# Substitutions in an antibody Fv facing a putative gamma-glutamylcyclotransferase

The binding site on this putative gamma-glutamylcyclotransferase from *Croceicoccus* posed a mixed chemical problem. It combined an arginine-rich strand, helices bearing small and aliphatic side chains, and a polar, acidic loop. An antibody had to accommodate charge, exposed backbone and nonpolar surface within one footprint.

Target sequence: MLRHLFLYGTLQADTDTPMARWLAPKLRRAHRASLAGRLIAVASRGGYYPALMTVGDHRRVQGTLVQAALSPRDWRILDRYEGAEYRRERVWVRAPDGVVRADVYRWAGARPPGTVPIWHGDFPQWLAERGASPYRGS

Starting Fv: VH: EVQLVQSGAEVKKPGSSVKVSCKASGGTISNHGVNWVRQAPGQGLEWMGGIVPKNGRINYAQKFQGRVTITADESTSTAYMELSSLRSEDTAVYFCARSLSDSFRYLVIWGQGTMVTVSS VL: QSVLTQPPSASGTPGLRVTISCSGSSSIFGYITVNWYQHLPGTAPKLLIHSNNKRPSGVPDRFSGSKSGTSASLAISGLQSEDEADYYCAAYQSILMVNVFGGGTKLTVL

Backbone model:
């Protein structure tokens, strides 16, 4: 079953990580896209990771909209990868061929310390501007 | 051995479209990424897009989104690239290339190229 | 954003070693793999190196690739006149499903 998924972190650019290798064969289409919302960068010991805090803001979050063939088991794997502080929600995403309903991982935990707003909404661009490294996890 | 044979050179007027074919012999395209790459005179290689016929995987470079259409006919092992609203800067050699896998990663087998000239 | 930067030209002496560089954004360059293509004028491009440093069968072992930090390199040892060509680095972004080529490097053998 094909579903739309909006990616706004480094996974959208990853090529050789285990998660990217697992996800890529399940994808059919991909486009740059955006949604209404607010994005922050969260500092951690190993680098930064992004968090979508608010959906429906006047600000835009830039990302990649993929069309993915994911089984129920595949969704559980992806939910586990994103972690307990994120909640999978369905939102409206602006894509080149129109507005579509897509899944996204929104921050649902307590606001983490050491956060920096990403005013232009593009996490990979924000990393590049600061010469910062992304958090890769363990 | 797999070979990719492309259609012949074309001369087109601005505003028209061109459709280039790429036929595989000695093998199949169904489970492979068929890619289109162009090179304008004095310029470098530029990836335009690709298709994996069997699983419906398809994508285009953002620069060509809305102007390029890539299709395939599995029964004839032929891929097509159509570029519309042609301009003089679209004058280039257009290559098709087949990957080893069902992605666009490794462009191993290349067609001979098709010269498309756009002139008034 | 995946911009790959190469010097527009390079030159080398027959029998010696030459390197061609390729650099990208420091924020994501460690996550992508780099491929190298040789393009002789009037012919189709040829894959020389894939996955940073691997040679397809049929490619002479005097061609090698490496990647470190924010740059990748193609090295050609024992340079021959037939190595005069354009060389392109490229990267594939598997989730966005796009290829990006560098601007190319024209290698002259003197």
């Amino acid at each position: 079953m094909l579903r739309h998924l909006f990616l706004y972190g480094t996974l959208q650019a990853d090529t050789d990580t285990p998660m990217a290798r697992w996800l890529a064969p399940k994808l059919r289409r991909a486009h740059r896209a955006s949604l209404a919302g607010r994005l922050i960068a969260v500092a951690s010991r190993g680098g930064y990771y992004p968090a979508l805090m608010t959906v429906g803001d006047h600000r835009r979050v830039q990302g990649t909209l993929v069309q993915a063939a994911l089984s129920p088991r595949d969704w559980r794997i992806l939910d586990r990868y994103e972690g307990a502080e994120y909640r999978r929600e369905r939102v409206w995403v602006r894509a080149p061929d129109g507005v579509v309903r897509a899944d996204v991982y929104r921050w649902a935990g307590a606001r983490p310390p050491g956060t920096v707003p990403i005013w232009h909404g593009d996490f990979p661009q924000w990393l590049a501007e600061r010469g910062a490294s992304p958090y890769r996890g363990s | 051995e797999v070979q990719l044979v492309q259609s012949g050179a074309e001369v087109k007027k601005p505003g028209s479209s061109v459709k280039v074919s790429c036929k595989a012999s000695g093998g199949t395209i169904s489970n492979h990424g068929v890619n289109w790459v162009r090179q304008a005179p004095g310029q470098g290689l530029e990836w335009m897009g690709g298709i994996v016929p069997k699983n419906g995987r398809i994508n285009y470079a953002q620069k060509f989104q809305g102007r390029v259409t890539i299709t395939a006919d599995e029964s004839t092992s032929t891929a097509y690239m159509e570029l519309s609203s042609l301009r003089s800067e679209d004058t280039a050699v257009y290559f098709c290339a087949r990957s080893l896998s069902d992605s666009f990663r490794y462009l191993v087998i290349w067609g001979q190229g098709t010269m498309v000239t756009v002139s008034s | 954003q995946s911009v790959l930067t190469q010097p527009p030209s390079a030159s080398g002496t027959p029998g010696l070693r030459v390197t061609i560089s390729c650099s990208g954004s420091s924020s994501i360059f460690g996550y992508i793999t780099v491929n190298w293509y040789q393009h002789l004028p009037g012919t189709a491009p040829k894959l020389l190196i894939h996955s940073n440093n691997k040679r397809p069968s049929g490619v002479p072992d005097r061609f090698s690739g490496s990647k470190s930090g924010t740059s990748a390199s193609l090295a050609i040892s024992g340079l021959q006149s037939e190595d005069e060509a354009d060389y392109y680095c490229a990267a594939y972004q598997s989730i966005l499903m796009v290829n990006v080529f560098g601007g190319g490097t024209k290698l002259t053998v003197l």

All structures and binding outcomes were computational estimates, and none was measured. Residues are numbered sequentially along each chain; antibody residues carry VH or VL, and all others belong to the target. Each mutant was compared with the working design, the best obtained up to that point.

## VH Ile58→Ala

VH Ile58, in CDR-H2, formed a main-chain hydrogen bond with Arg28 and packed against Arg29. Alanine was predicted to impair binding severely, and no reliable pose emerged. Since alanine retains the same backbone groups, the larger side chain probably supported the pairing with the target strand.

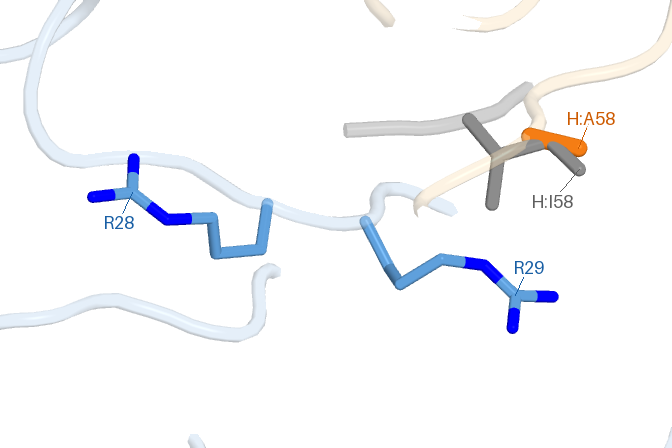
VH Ile58→Ala laid onto the earlier design's pose near Arg28 and Arg29, with the old side chain gray, the new one orange and target residues blue. Dashes in these pictures mark polar contacts in a single prediction; some don't hold up in repeat predictions, and the text doesn't count them.

## VH Asn55→Thr

The backbone of VH Asn55 was hydrogen-bonded to Arg28. Threonine was expected to hurt greatly, and the complex could not be modelled with confidence. Asparagine adopts turn conformations that β-branched residues resist, so the substitution may have distorted CDR-H2.

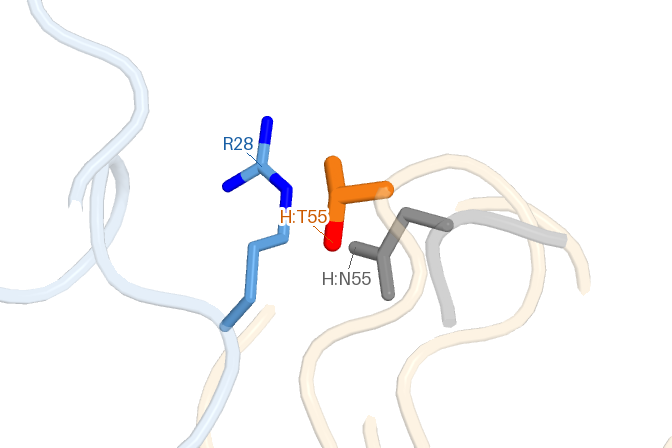
VH Asn55→Thr beside Arg28.

## VL Thr33→Val

VL Thr33, in CDR-L1, only grazed Thr15 and Asp16. Replacing its hydroxyl with a methyl group gave a predicted loss. The valine packed on Thr15, but VH Arg57 no longer packed on Arg28. A hydroxyl may have been better suited to the edge of this polar loop.

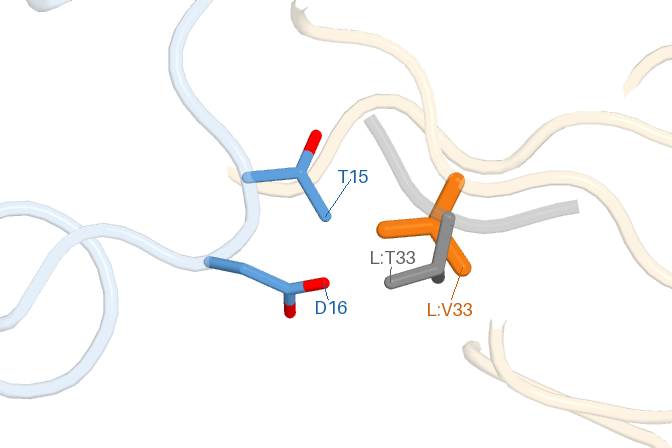
VL Thr33→Val with Thr15 and Asp16.

## VH Arg57→Lys

VH Arg57 hydrogen-bonded to the backbone of Ala24, Pro25 and Leu27, packed on Pro25 and Arg28, and lay near the like charge of Arg28. Lysine left predicted binding essentially unchanged. It kept only the packing on Arg28, suggesting that the hydrogen bonds added little or were offset by repulsion. Arginine was retained.

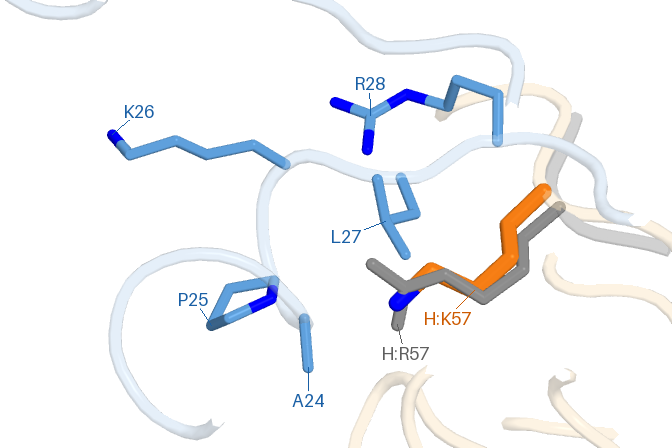
VH Arg57→Lys alongside the target segment from Ala24 to Arg28.

## VL Ser27→Met

VL Ser27, in CDR-L1, rested against the helical residues Leu127 and Ala128. Methionine was expected to enhance affinity, and this mutant became the working design. The longer, flexible side chain reached Thr10, Leu127, Ser133 and Pro134, probably burying more surface. In CDR-L3, VL Ser94 gained a backbone hydrogen bond to Thr15, and VL Ile95 gained packing on Ala20.

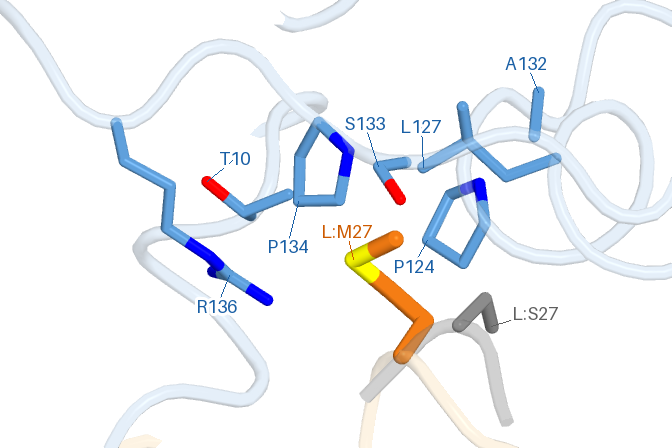
VL Ser27→Met among target residues including Thr10, Leu127, Ser133 and Pro134.

## VH Gly56→Asp

VH Gly56 made only marginal contact with Arg28. Aspartate was predicted to impair binding and was not adopted. It formed a salt bridge and a backbone hydrogen bond with Arg29, and VL Phe29 gained packing on Ala13 and Pro124. However, VH Arg57 lost Pro25 while gaining Leu27, and VL Met27 lost Leu127. In this background, the rearrangement may have cost more than the charge pair returned.

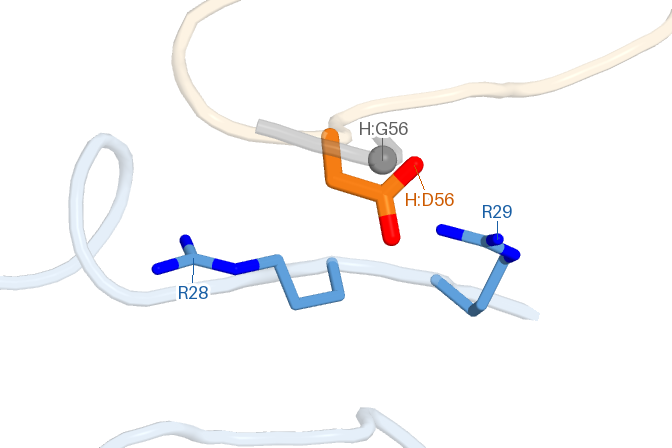
VH Gly56→Asp near Arg28 and Arg29.

## VL Ser94→Leu

VL Ser94 hydrogen-bonded to the backbone of Asp14, and both packed on Thr15 and bonded to it through its own backbone. Leucine brought a predicted gain and was carried forward. It packed instead on Ala20, Arg21 and Ala24, while VL Leu96 gained contact with Ala30. Covering this helical face apparently outweighed the losses, which included backbone hydrogen bonds from VL Tyr31 and VL Tyr92 to Thr15.

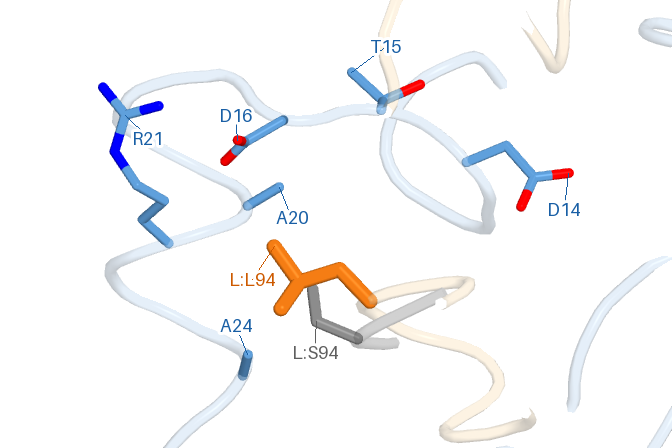
VL Ser94→Leu with Asp14, Thr15, Ala20, Arg21 and Ala24.

## VL Ile28→Arg

In the working design, VL Ile28 packed on Asp14. Arginine was expected neither to help nor to hurt, and was not kept. It lay against Ala128 and formed no salt bridge with Asp14, so its charge appeared to go unused.

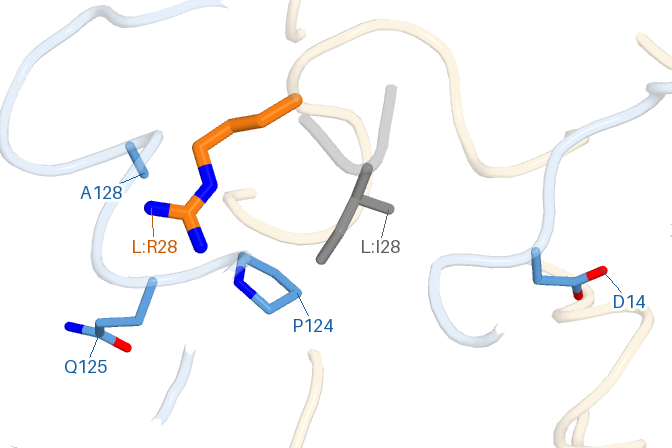
VL Ile28→Arg with Asp14, Pro124, Gln125 and Ala128.

## VL Leu96→Phe

VL Leu96 lay against the strand residues Ala30, His31 and Arg32. A large loss was predicted for phenylalanine, with no dependable pose. The rigid ring may have been too bulky for the space between CDR-L3 and the strand.

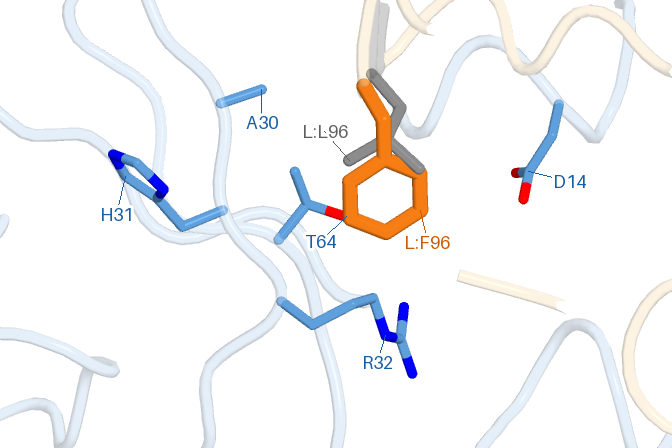
VL Leu96→Phe near Ala30, His31, Arg32 and Thr64.

## VL Ile28→Ala

Alanine truncated the VL Ile28 side chain that touched Asp14. Predicted affinity stayed about level, and the working design stood. The methyl group merely brushed Ala13 and Asp14, implying that the isoleucine's packing had contributed little.

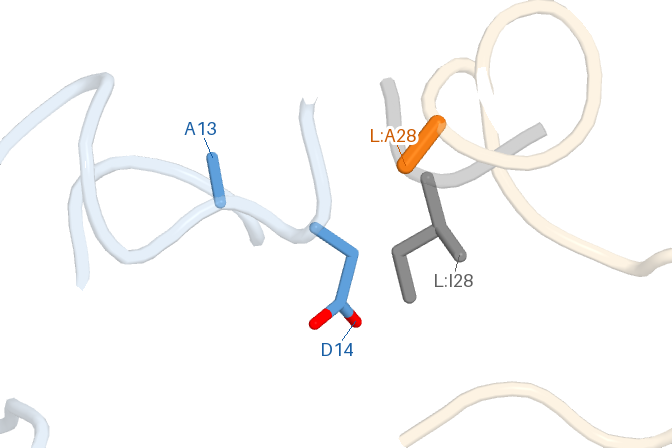
VL Ile28→Ala beside Ala13 and Asp14.

## VL Leu96→Trp

Tryptophan replaced VL Leu96 at its contact with Ala30, His31 and Arg32. This mutant was expected to reduce affinity sharply and could not be placed confidently on the target. Together with phenylalanine, it suggested that the position had little room for an aromatic ring.

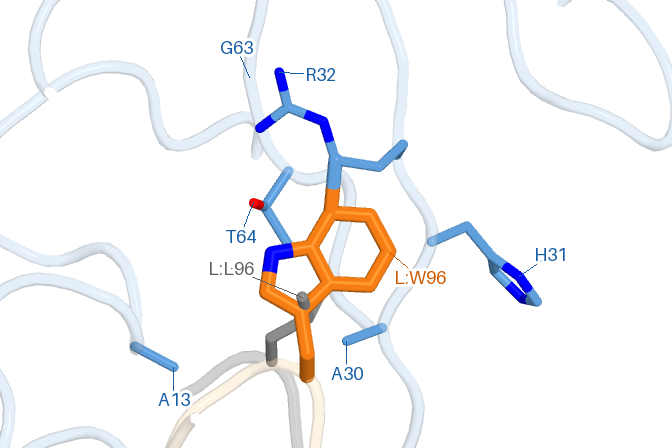
VL Leu96→Trp with target residues including Ala30, His31, Arg32 and Thr64.

## VH Gly56→Asp with VL Leu94 present

Aspartate was again substituted for VH Gly56, which still scarcely reached Arg28. It was now predicted to improve binding and entered the working design. The same salt bridge and backbone hydrogen bond formed with Arg29, this time without contact losses elsewhere. The backgrounds differed only at VL position 94, so the leucine there may have stabilized a pose that accommodated the charge pair.

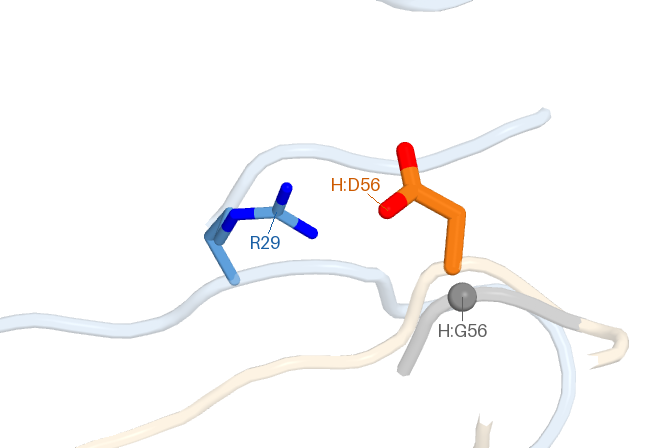
VH Gly56→Asp beside Arg29.

## VL Asn99→Trp

VL Asn99, in CDR-L3, had no persistent contact with the target. Tryptophan was expected to hurt and was discarded. It made no steady contact either, but the pose shifted: VH Arg57 moved its hydrogen bond from Pro25 to Ala24, and VL Tyr31 stopped packing on Thr15. The added bulk probably acted indirectly, through the antibody's own structure.

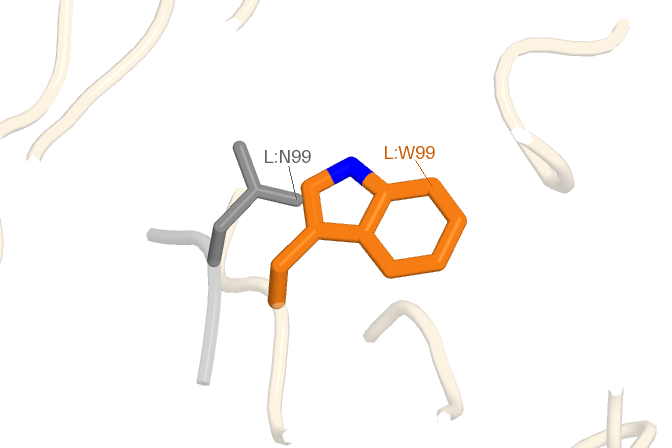
VL Asn99→Trp, with no target residue near enough to be drawn.

## VL Ile28→Arg with VH Asp56 present

VL Ile28 now packed on Ala128, and arginine was introduced once more. No appreciable change in binding was predicted, so isoleucine remained. The arginine only skimmed Leu127 and Ala128, consistent with a peripheral position indifferent to size and charge.

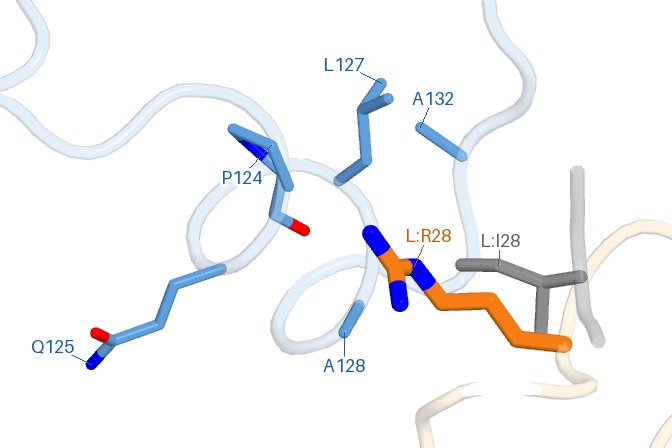
VL Ile28→Arg near Pro124, Gln125, Leu127, Ala128 and Ala132.

## VL Phe29→Asp

VL Phe29 packed on Ala13 and Pro124. Aspartate was predicted to impair binding drastically, and no credible pose was found. The substitution removed a ring from a nonpolar patch and introduced a carboxylate near an already acidic loop; either could have been responsible.

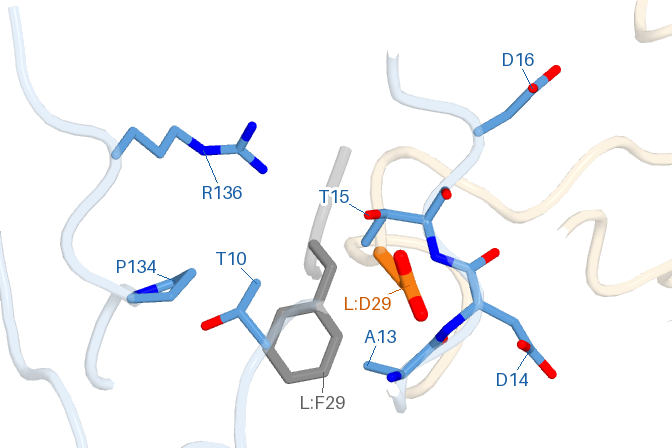
VL Phe29→Asp laid onto the earlier design's pose, with target residues including Ala13, Asp14, Thr15 and Asp16.

## VL Val34→Leu

VL Val34 made no lasting target contact. Leucine was expected to be neutral and was not adopted. It too stayed off the target, and the nearby changes seemed to cancel: VL Tyr31 exchanged packing on Thr15 for a backbone hydrogen bond, VL Leu94 gained Thr15, and VL Gln93 lost Asp14.

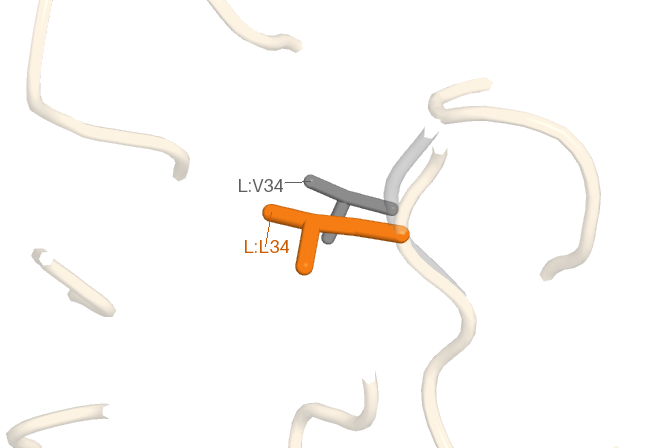
VL Val34→Leu, with no target residue within drawing range.

## VL Ile95→Leu

VL Ile95 packed on Ala20, Leu23 and Leu27, and its backbone hydrogen-bonded to Asp14. Its isomer leucine gave a large predicted loss. It kept that packing and also reached Leu11 and Ala24, but the hydrogen bond disappeared, as did the contact of VL Gln93 with Asp14. The β-branched shape of isoleucine may have held CDR-L3 in register with the target loop.

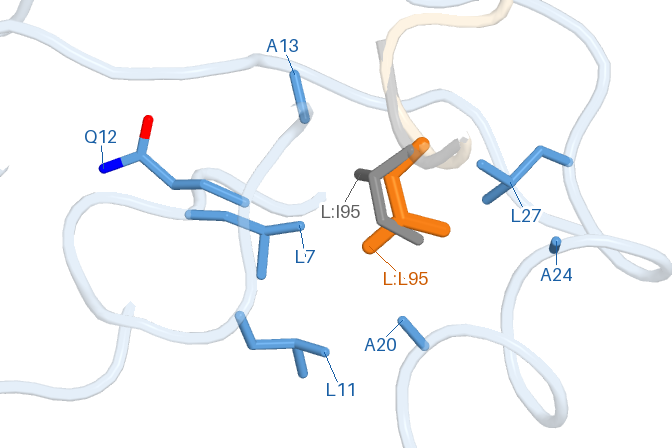
VL Ile95→Leu among target residues including Leu11, Ala20, Ala24 and Leu27.

## The resulting design

The best design combined VL Ser27→Met, VL Ser94→Leu and VH Gly56→Asp. It was predicted to bind far better than the starting Fv, with a confidently modelled interface.

Final Fv: VH: EVQLVQSGAEVKKPGSSVKVSCKASGGTISNHGVNWVRQAPGQGLEWMGGIVPKNDRINYAQKFQGRVTITADESTSTAYMELSSLRSEDTAVYFCARSLSDSFRYLVIWGQGTMVTVSS VL: QSVLTQPPSASGTPGLRVTISCSGSSMIFGYITVNWYQHLPGTAPKLLIHSNNKRPSGVPDRFSGSKSGTSASLAISGLQSEDEADYYCAAYQLILMVNVFGGGTKLTVL

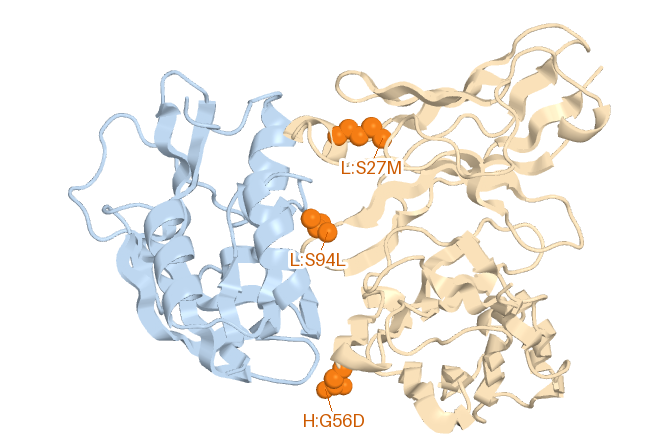
The whole final complex, with the target pale blue, the Fv pale orange and the side chains that differ from the start as orange spheres.

## What the predictions favored at this site

Along the strand from Arg28 to Ala30, the predictions favored backbone pairing by CDR-H2, with asparagine at VH 55 and isoleucine at VH 58. VH 57 accepted either arginine or lysine. Aspartate at VH 56 complemented Arg29, but was expected to help only once VL Leu94 was present.

The helical face and adjoining strand favored aliphatic side chains of particular shape in CDR-L3: leucine at VL 94 over Ala20, Arg21 and Ala24, isoleucine at VL 95 against Leu23 and Leu27, and leucine at VL 96. In CDR-L1, phenylalanine at VL 29 covered Ala13 and Pro124. Methionine was preferred to serine at VL 27, although its contacts were not evident in the final model, and VL 28 tolerated both small and charged residues. The acidic loop was met by backbone hydrogen bonds and a salt bridge from VH Arg105 to Asp16, a residue pair that no mutant tested.

The predictions argued against aromatics at VL 96, tryptophan at VL 99, aspartate at VL 29, valine at VL 33, threonine at VH 55 and truncation of VH 58. They also disfavored leucine at VL 95, where extra packing came at the expense of the backbone bond to Asp14.